The target is large ribosomal subunit protein bL21.

Target sequence: MSYAIVQISGKQYKVSEGDKITVARLEAEEGETVKITDVLLASNGTDVKIGEPLVAGAEVSIRITEHNRAPKIRVAKFKSKSKYRKVNGHKQLQTLVEVIKIKA

Starting minibinder: SEERAREFARILREEFAKLGIKLVHLEFLDEDDEDILKRFLEEFKRRGSKKGRQEVIIKANGRIYRVTFVLVPDANGNKEIYIKIRKAPQ

Nothing here has been measured in a lab: the structures and the outcomes are all computed predictions.

Q: True or false: relative to the starting design, p.Val70Phe + p.Pro73Glu + p.Tyr82Leu would favor binding to the target.

A: False; predicted binding is far worse, and the binder no longer settles into a reliable position. In the starting design, Val70 on the binder's fourth strand rests against the target's Ile5 and Leu41. Tyr82, on the fifth strand, touches those residues and Tyr3, and hydrogen bonds to the target's Lys14. Binder Pro73 has no lasting contact. Phenylalanine may crowd this hydrophobic patch, while leucine gives up both the tyrosine ring and its hydroxyl, but this step cannot separate the three swaps. The starting design stays.

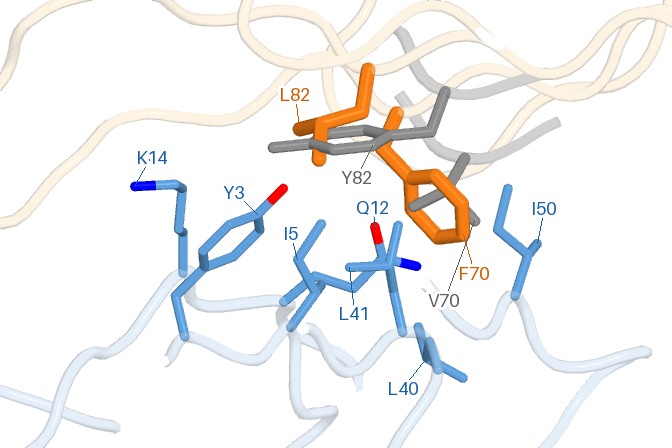
A close-up of p.Tyr82Leu and p.Val70Phe near target Tyr3, Ile5, Lys14 and Leu41, with old side chains in gray, new ones in orange and target residues in blue. Dashes in these pictures mark polar contacts in a single prediction; the description keeps to bonds found in a majority of the models.

Q: Thinking about p.Thr68Ile for the binder. Worth it?

A: Probably not; binding is predicted to fall. Thr68, on the binder's fourth strand, only grazes the target's Ile50 and Gly51. Isoleucine leans against target Glu52, but other contacts suffer. Binder Arg53 loses its packing with target Gly51 and its hydrogen bond to the backbone of target Pro53, and binder Val72 leaves target Gln12. The larger side chain may interfere with the way Arg53 holds this target loop. The swap is dropped.

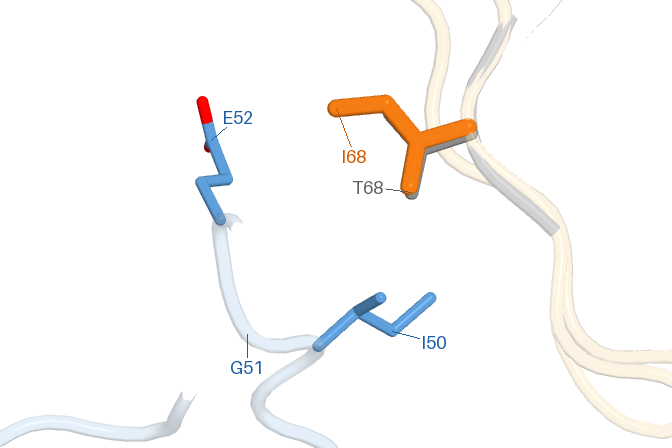
The p.Thr68Ile swap beside target Ile50, Gly51 and Glu52.

Q: Can I order p.Arg53Ser without worrying about losing binding?

A: Going by the prediction, yes: binding should improve. Arg53, on the binder's third strand, lies against the target's Gly51 and Pro53 and hydrogen bonds to their backbone. Serine gives all that up and touches target Leu40. Meanwhile, binder Val70 also reaches Leu40, and binder Thr68 meets target Glu52. Removing the long arginine plausibly lets the surfaces fit together better, at a price of hydrogen bonds the design can spare. This becomes the best design so far.

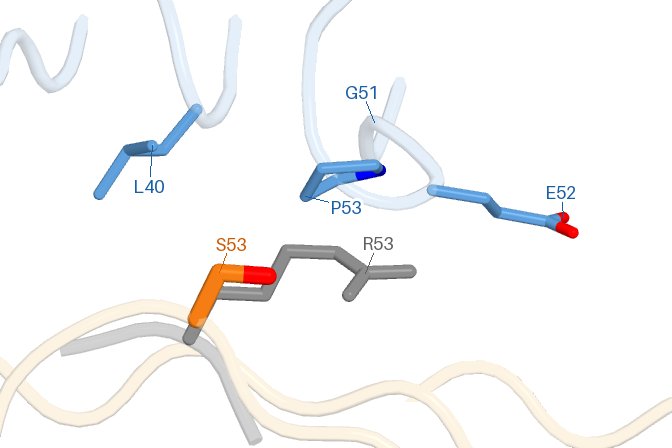
The p.Arg53Ser swap with target Leu40, Gly51, Glu52 and Pro53.

Q: Would p.Ser53Ala disrupt binding to the target?

A: Yes, the predicted disruption is large. Alanine touches target Leu40 just as serine does, but binder Lys84 loses a hydrogen bond to the backbone of target Ile50. Small size alone is evidently not enough at position 53. The serine hydroxyl may help maintain the local geometry, though the contacts do not show how. Ser53 stays.

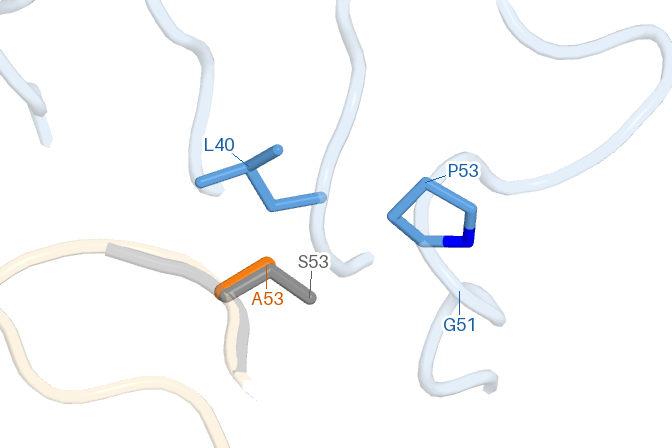
The p.Ser53Ala swap with target Leu40, Gly51 and Pro53.

Q: Is p.Gln54Gly expected to be affinity-enhancing or affinity-reducing?

A: Expected to be neither. Position 54, on the binder's third strand, makes no consistent contact as glutamine or glycine. Elsewhere, binder Val72 picks up the target's Tyr13 and Lys14, while binder Ser53 slips off target Leu40. These shifts may cancel out, or simply matter little. The swap is not kept.

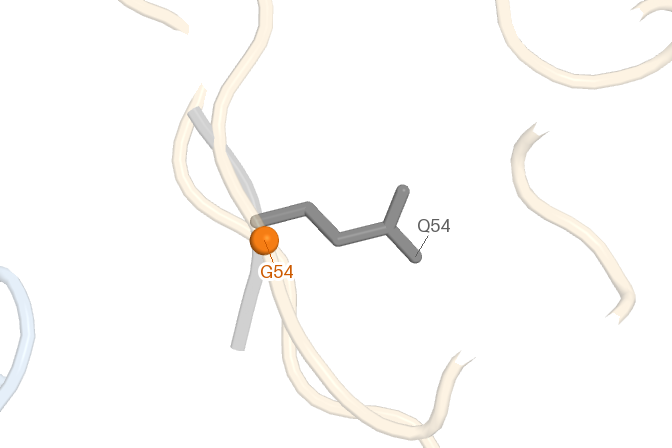
The p.Gln54Gly swap, with no target residue close enough to draw.

Q: Is p.Lys51Leu + p.Thr68Ile + p.Ala75Lys an upgrade?

A: Yes, a predicted upgrade, although the contacts hardly change. Binder loop position 51 brushes target Gln12 as either lysine or leucine, and loop position 75 stays clear of the target. Ile68 sits against target Glu52, as Thr68 does in the best design so far.

On its own, p.Thr68Ile lowers predicted binding when Arg53 is present. Perhaps Ser53 makes room for isoleucine, which suits a strand and can cover the hydrocarbon part of a glutamate. The two loop swaps could equally be responsible. All three are carried forward as the best design so far.

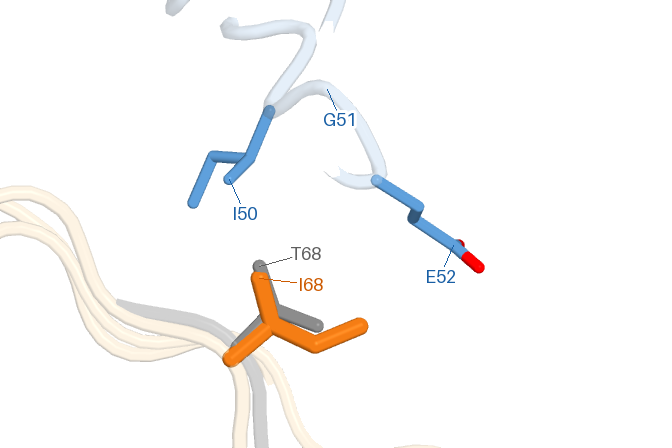
The p.Thr68Ile swap next to target Ile50, Gly51 and Glu52.

Q: True or false: relative to the best design so far, p.Ile83Tyr would favor binding to the target.

A: False; it is predicted to disfavor binding. Both side chains make only glancing contact with target Ile50, so the contacts do not explain the drop. Position 83 lies on the binder's fifth strand between Tyr82 and Lys84, which both engage the target, and a bulky ring might unsettle that strand. Ile83 stays.

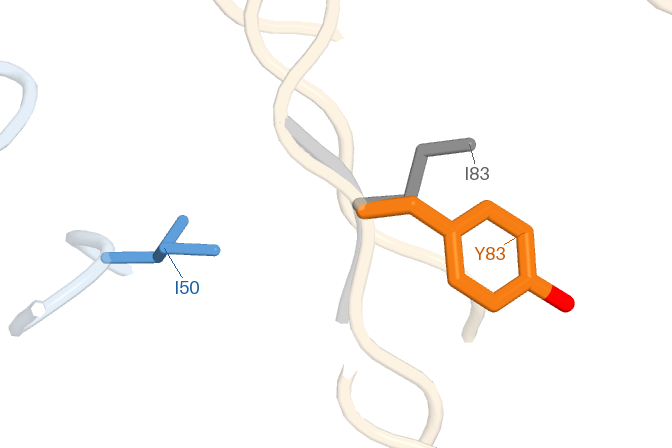
The p.Ile83Tyr swap near target Ile50.

Q: What about p.Glu27Gln? Worth it?

A: Not for binding; no real change is expected. Glu27, on the binder's second strand, skims target Val48, and glutamine skims both Val48 and Ile50. Neither side chain engages them firmly, which may be why the charge makes so little difference. Glu27 is retained.

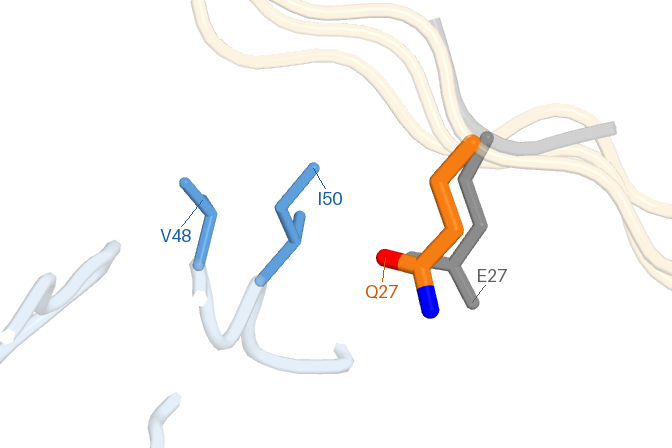
The p.Glu27Gln swap near target Val48 and Ile50.

Q: Can I order p.Leu51Phe + p.Arg66Gln + p.Ile83Val without worrying about losing binding?

A: Yes, predicted binding holds about steady. Binder position 51 still just brushes target Gln12, and position 83 just brushes target Ile50. The visible change is on the binder's fourth strand, where Arg66 forms a salt bridge with target Glu52 and glutamine makes no lasting contact. Binder Lys84 and Arg86 also pair with Glu52, so the Arg66 bridge may be dispensable, unless the other swaps mask its loss. None of the three is kept.

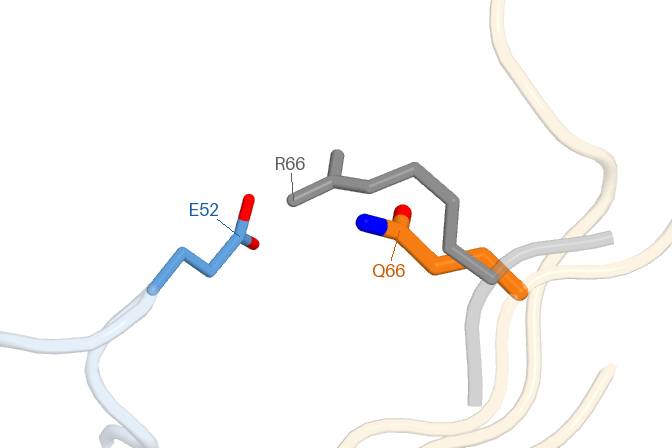
The p.Arg66Gln swap beside target Glu52.

Q: Would p.Val72Glu disrupt binding to the target?

A: Yes, predicted binding drops sharply. Val72, on the binder's fourth strand, nestles against the target's Ile5 and Gln12. Glutamate touches the same residues, while binder Val70 shifts from target Leu40 to Leu41. The likely problem is chemical: a carboxylate pressed against an isoleucine gives up water without finding a charged partner. Valine is also better suited to a strand. Val72 stays.

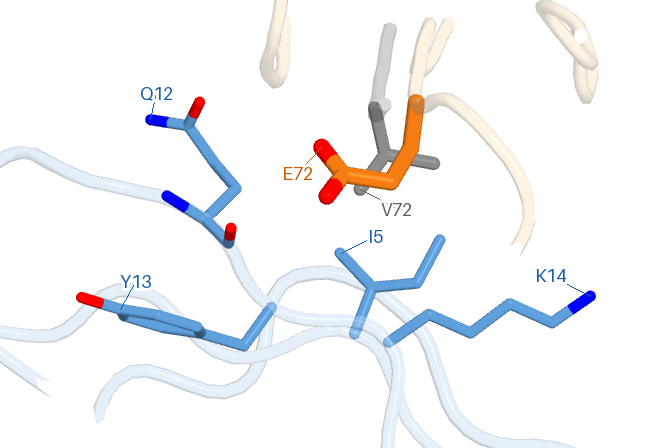
The p.Val72Glu swap with target Ile5, Gln12, Tyr13 and Lys14.

Q: Is p.Ile68Leu + p.Glu80Lys + p.Tyr82Phe expected to be affinity-enhancing or affinity-reducing?

A: Expected to be strongly reducing, with no dependable placement of the binder and so no new contacts to read. Beforehand, Glu80 on the binder's fifth strand forms a salt bridge with target Lys14, and Tyr82 hydrogen bonds to that same lysine. The swaps put a like charge in place of the first partner and strip the hydroxyl from the second. That is a plausible cause, although leucine also changes the shape that meets target Glu52. The set is discarded.

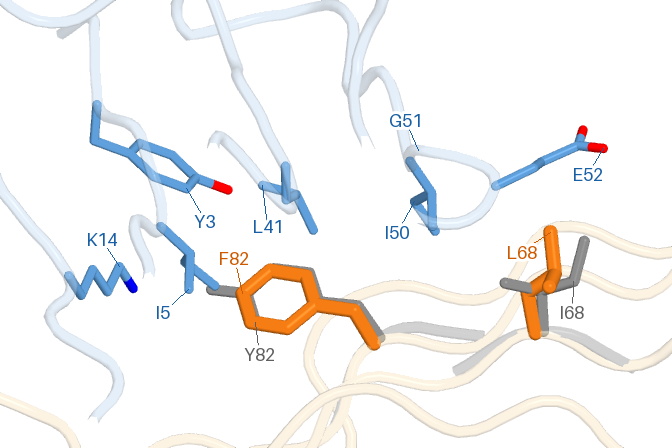
The p.Tyr82Phe and p.Ile68Leu swaps, laid onto the earlier design's pose, with target residues including Tyr3, Ile5, Lys14, Leu41 and Glu52.

Q: Is p.Lys22Leu an upgrade?

A: No, the prediction makes it more of a sidegrade. Position 22, on the binder's first strand, has no regular contact with the target before or after, so the added hydrophobic surface apparently has nothing there to cover. Lys22 remains.

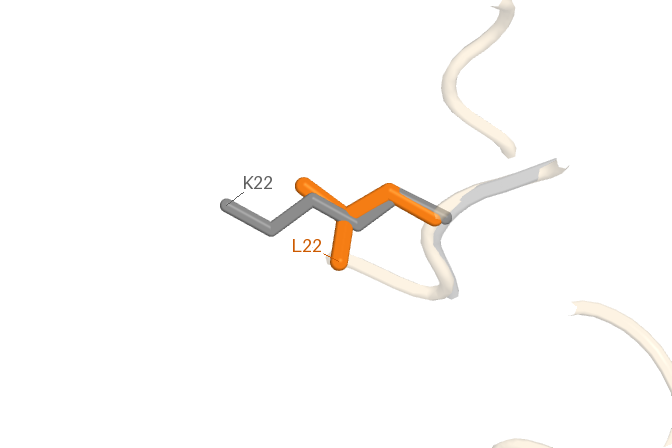
The p.Lys22Leu swap, with no target residue within drawing range.

Q: True or false: relative to the best design so far, p.His25Asp + p.Ser53Pro + p.Tyr82Phe would favor binding to the target.

A: False; predicted binding is much worse, and the binder's position becomes uncertain. Before the swaps, His25 on the binder's second strand rests on target Val48, Ser53 touches target Leu40, and Tyr82 links the hydrophobic patch to target Lys14. Aspartate would bring a charge up to a valine, proline could distort the third strand, and phenylalanine cannot make the hydrogen bond to Lys14. Any of these could contribute, and none is kept.

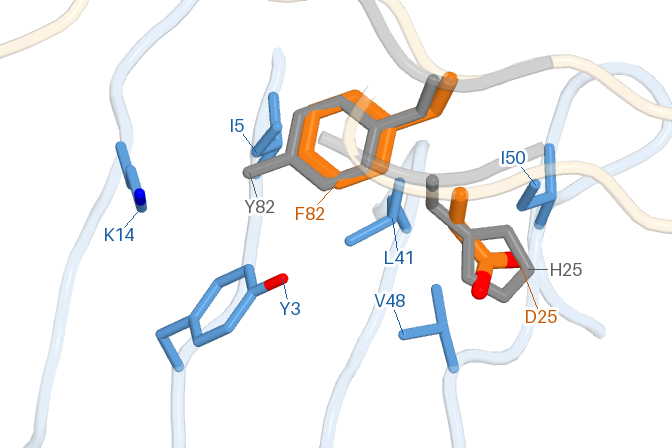
The p.Tyr82Phe and p.His25Asp swaps with target Tyr3, Ile5, Lys14, Leu41, Val48 and Ile50.

Q: Thinking about p.His25Leu + p.Glu27Pro + p.Val72Ile. Worth it?

A: Probably not; a steep fall in binding is predicted. Binder Leu25 keeps the contact with target Val48, and Ile72 adds target Lys14 to the existing Ile5 and Gln12. Pro27 loses a faint contact with Val48. Further off, binder Lys84 loses its hydrogen bond to the backbone of target Ile50 and its packing against target Glu52. Proline lacks the backbone NH that strands use for pairing, so it may warp the binder's sheet, but the other swaps cannot be cleared. The best design so far is unchanged.

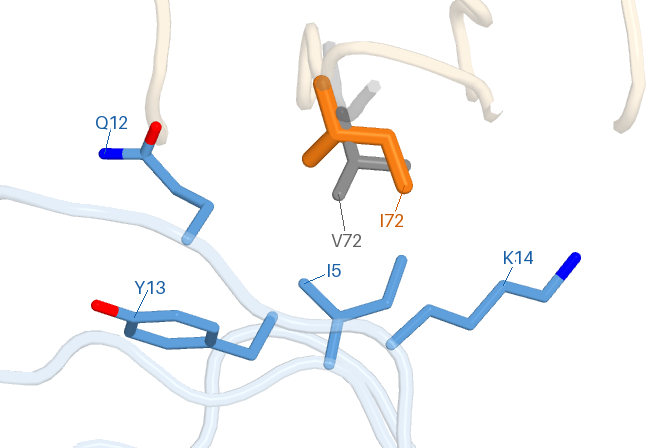
The p.Val72Ile swap with target Ile5, Gln12, Tyr13 and Lys14.

Q: Can I order p.Lys59Arg without worrying about losing binding?

A: Yes, binding is expected to stay about level. The swap preserves a positive charge on the binder's third strand, at a spot where neither residue engages the target. It is not carried forward.

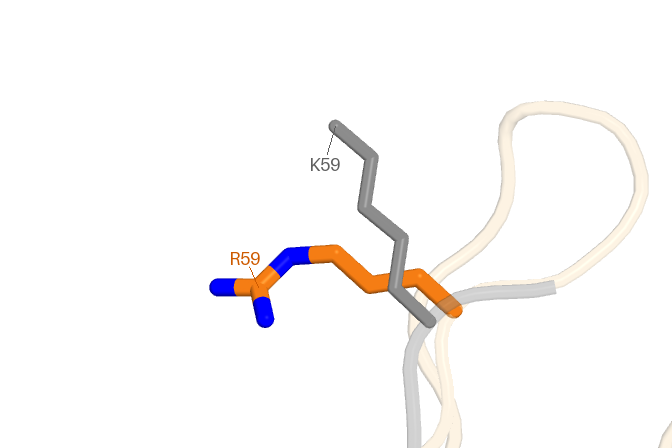
The p.Lys59Arg swap, with no target residue near enough to show.

Q: Would p.Lys38Arg disrupt binding to the target?

A: No, predicted binding looks undisturbed. Position 38 is on the binder's second helix, while the target is met by the strands. Neither lysine nor arginine makes a stable contact, and Lys38 stays.

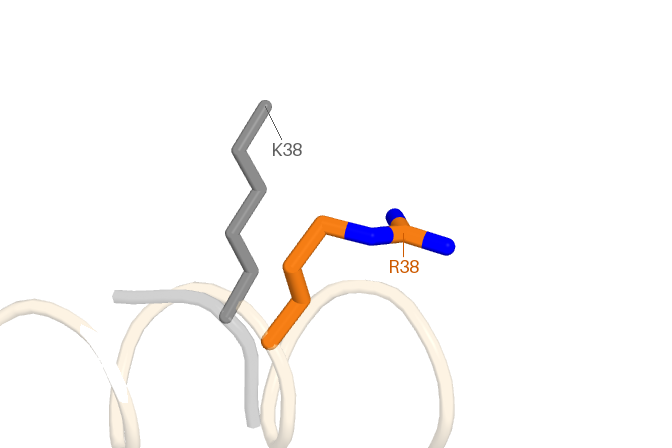
The p.Lys38Arg swap, with no target residue close enough to appear.

The best design overall carries p.Lys51Leu + p.Arg53Ser + p.Thr68Ile + p.Ala75Lys. It is predicted to bind better than the starting design, and its interface is modelled with confidence.

Final sequence: SEERAREFARILREEFAKLGIKLVHLEFLDEDDEDILKRFLEEFKRRGSKLGSQEVIIKANGRIYRVIFVLVPDKNGNKEIYIKIRKAPQ

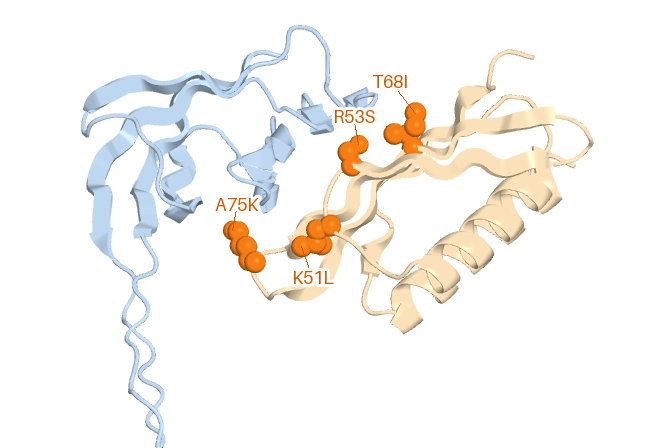
The whole final complex, with the target in pale blue, the binder in pale orange and the side chains that differ from the start as orange spheres.

So what does bL21 want from a binder? The predictions favor a sheet that covers the target's hydrophobic patch of Tyr3, Ile5, Leu40 and Leu41, here with binder Val70, Val72 and Tyr82, while His25 covers target Val48. Tyr82 and Glu80 also give target Lys14 a hydrogen bond and an opposite charge. Every variant that replaces Tyr82 loses its modelled fit, though always alongside other swaps.

At the target's loop, the predictions favor positive side chains around Glu52, supplied by binder Lys84, Arg86 and the possibly dispensable Arg66. Lys84 also hydrogen bonds to the backbone of target Ile50, a contact lost in some of the worst outcomes. Binder position 53 does best as serine, and isoleucine at 68 appears in an improved design only with that serine and the two loop swaps.

The predictions argue against glutamate at binder position 72, arginine or alanine at 53, and tyrosine at 83. Less directly, they caution against a positive charge at 80 and new prolines in the strands that face the target. The single swaps at 22, 38, 54 and 59, away from the contact surface, offer no predicted gain.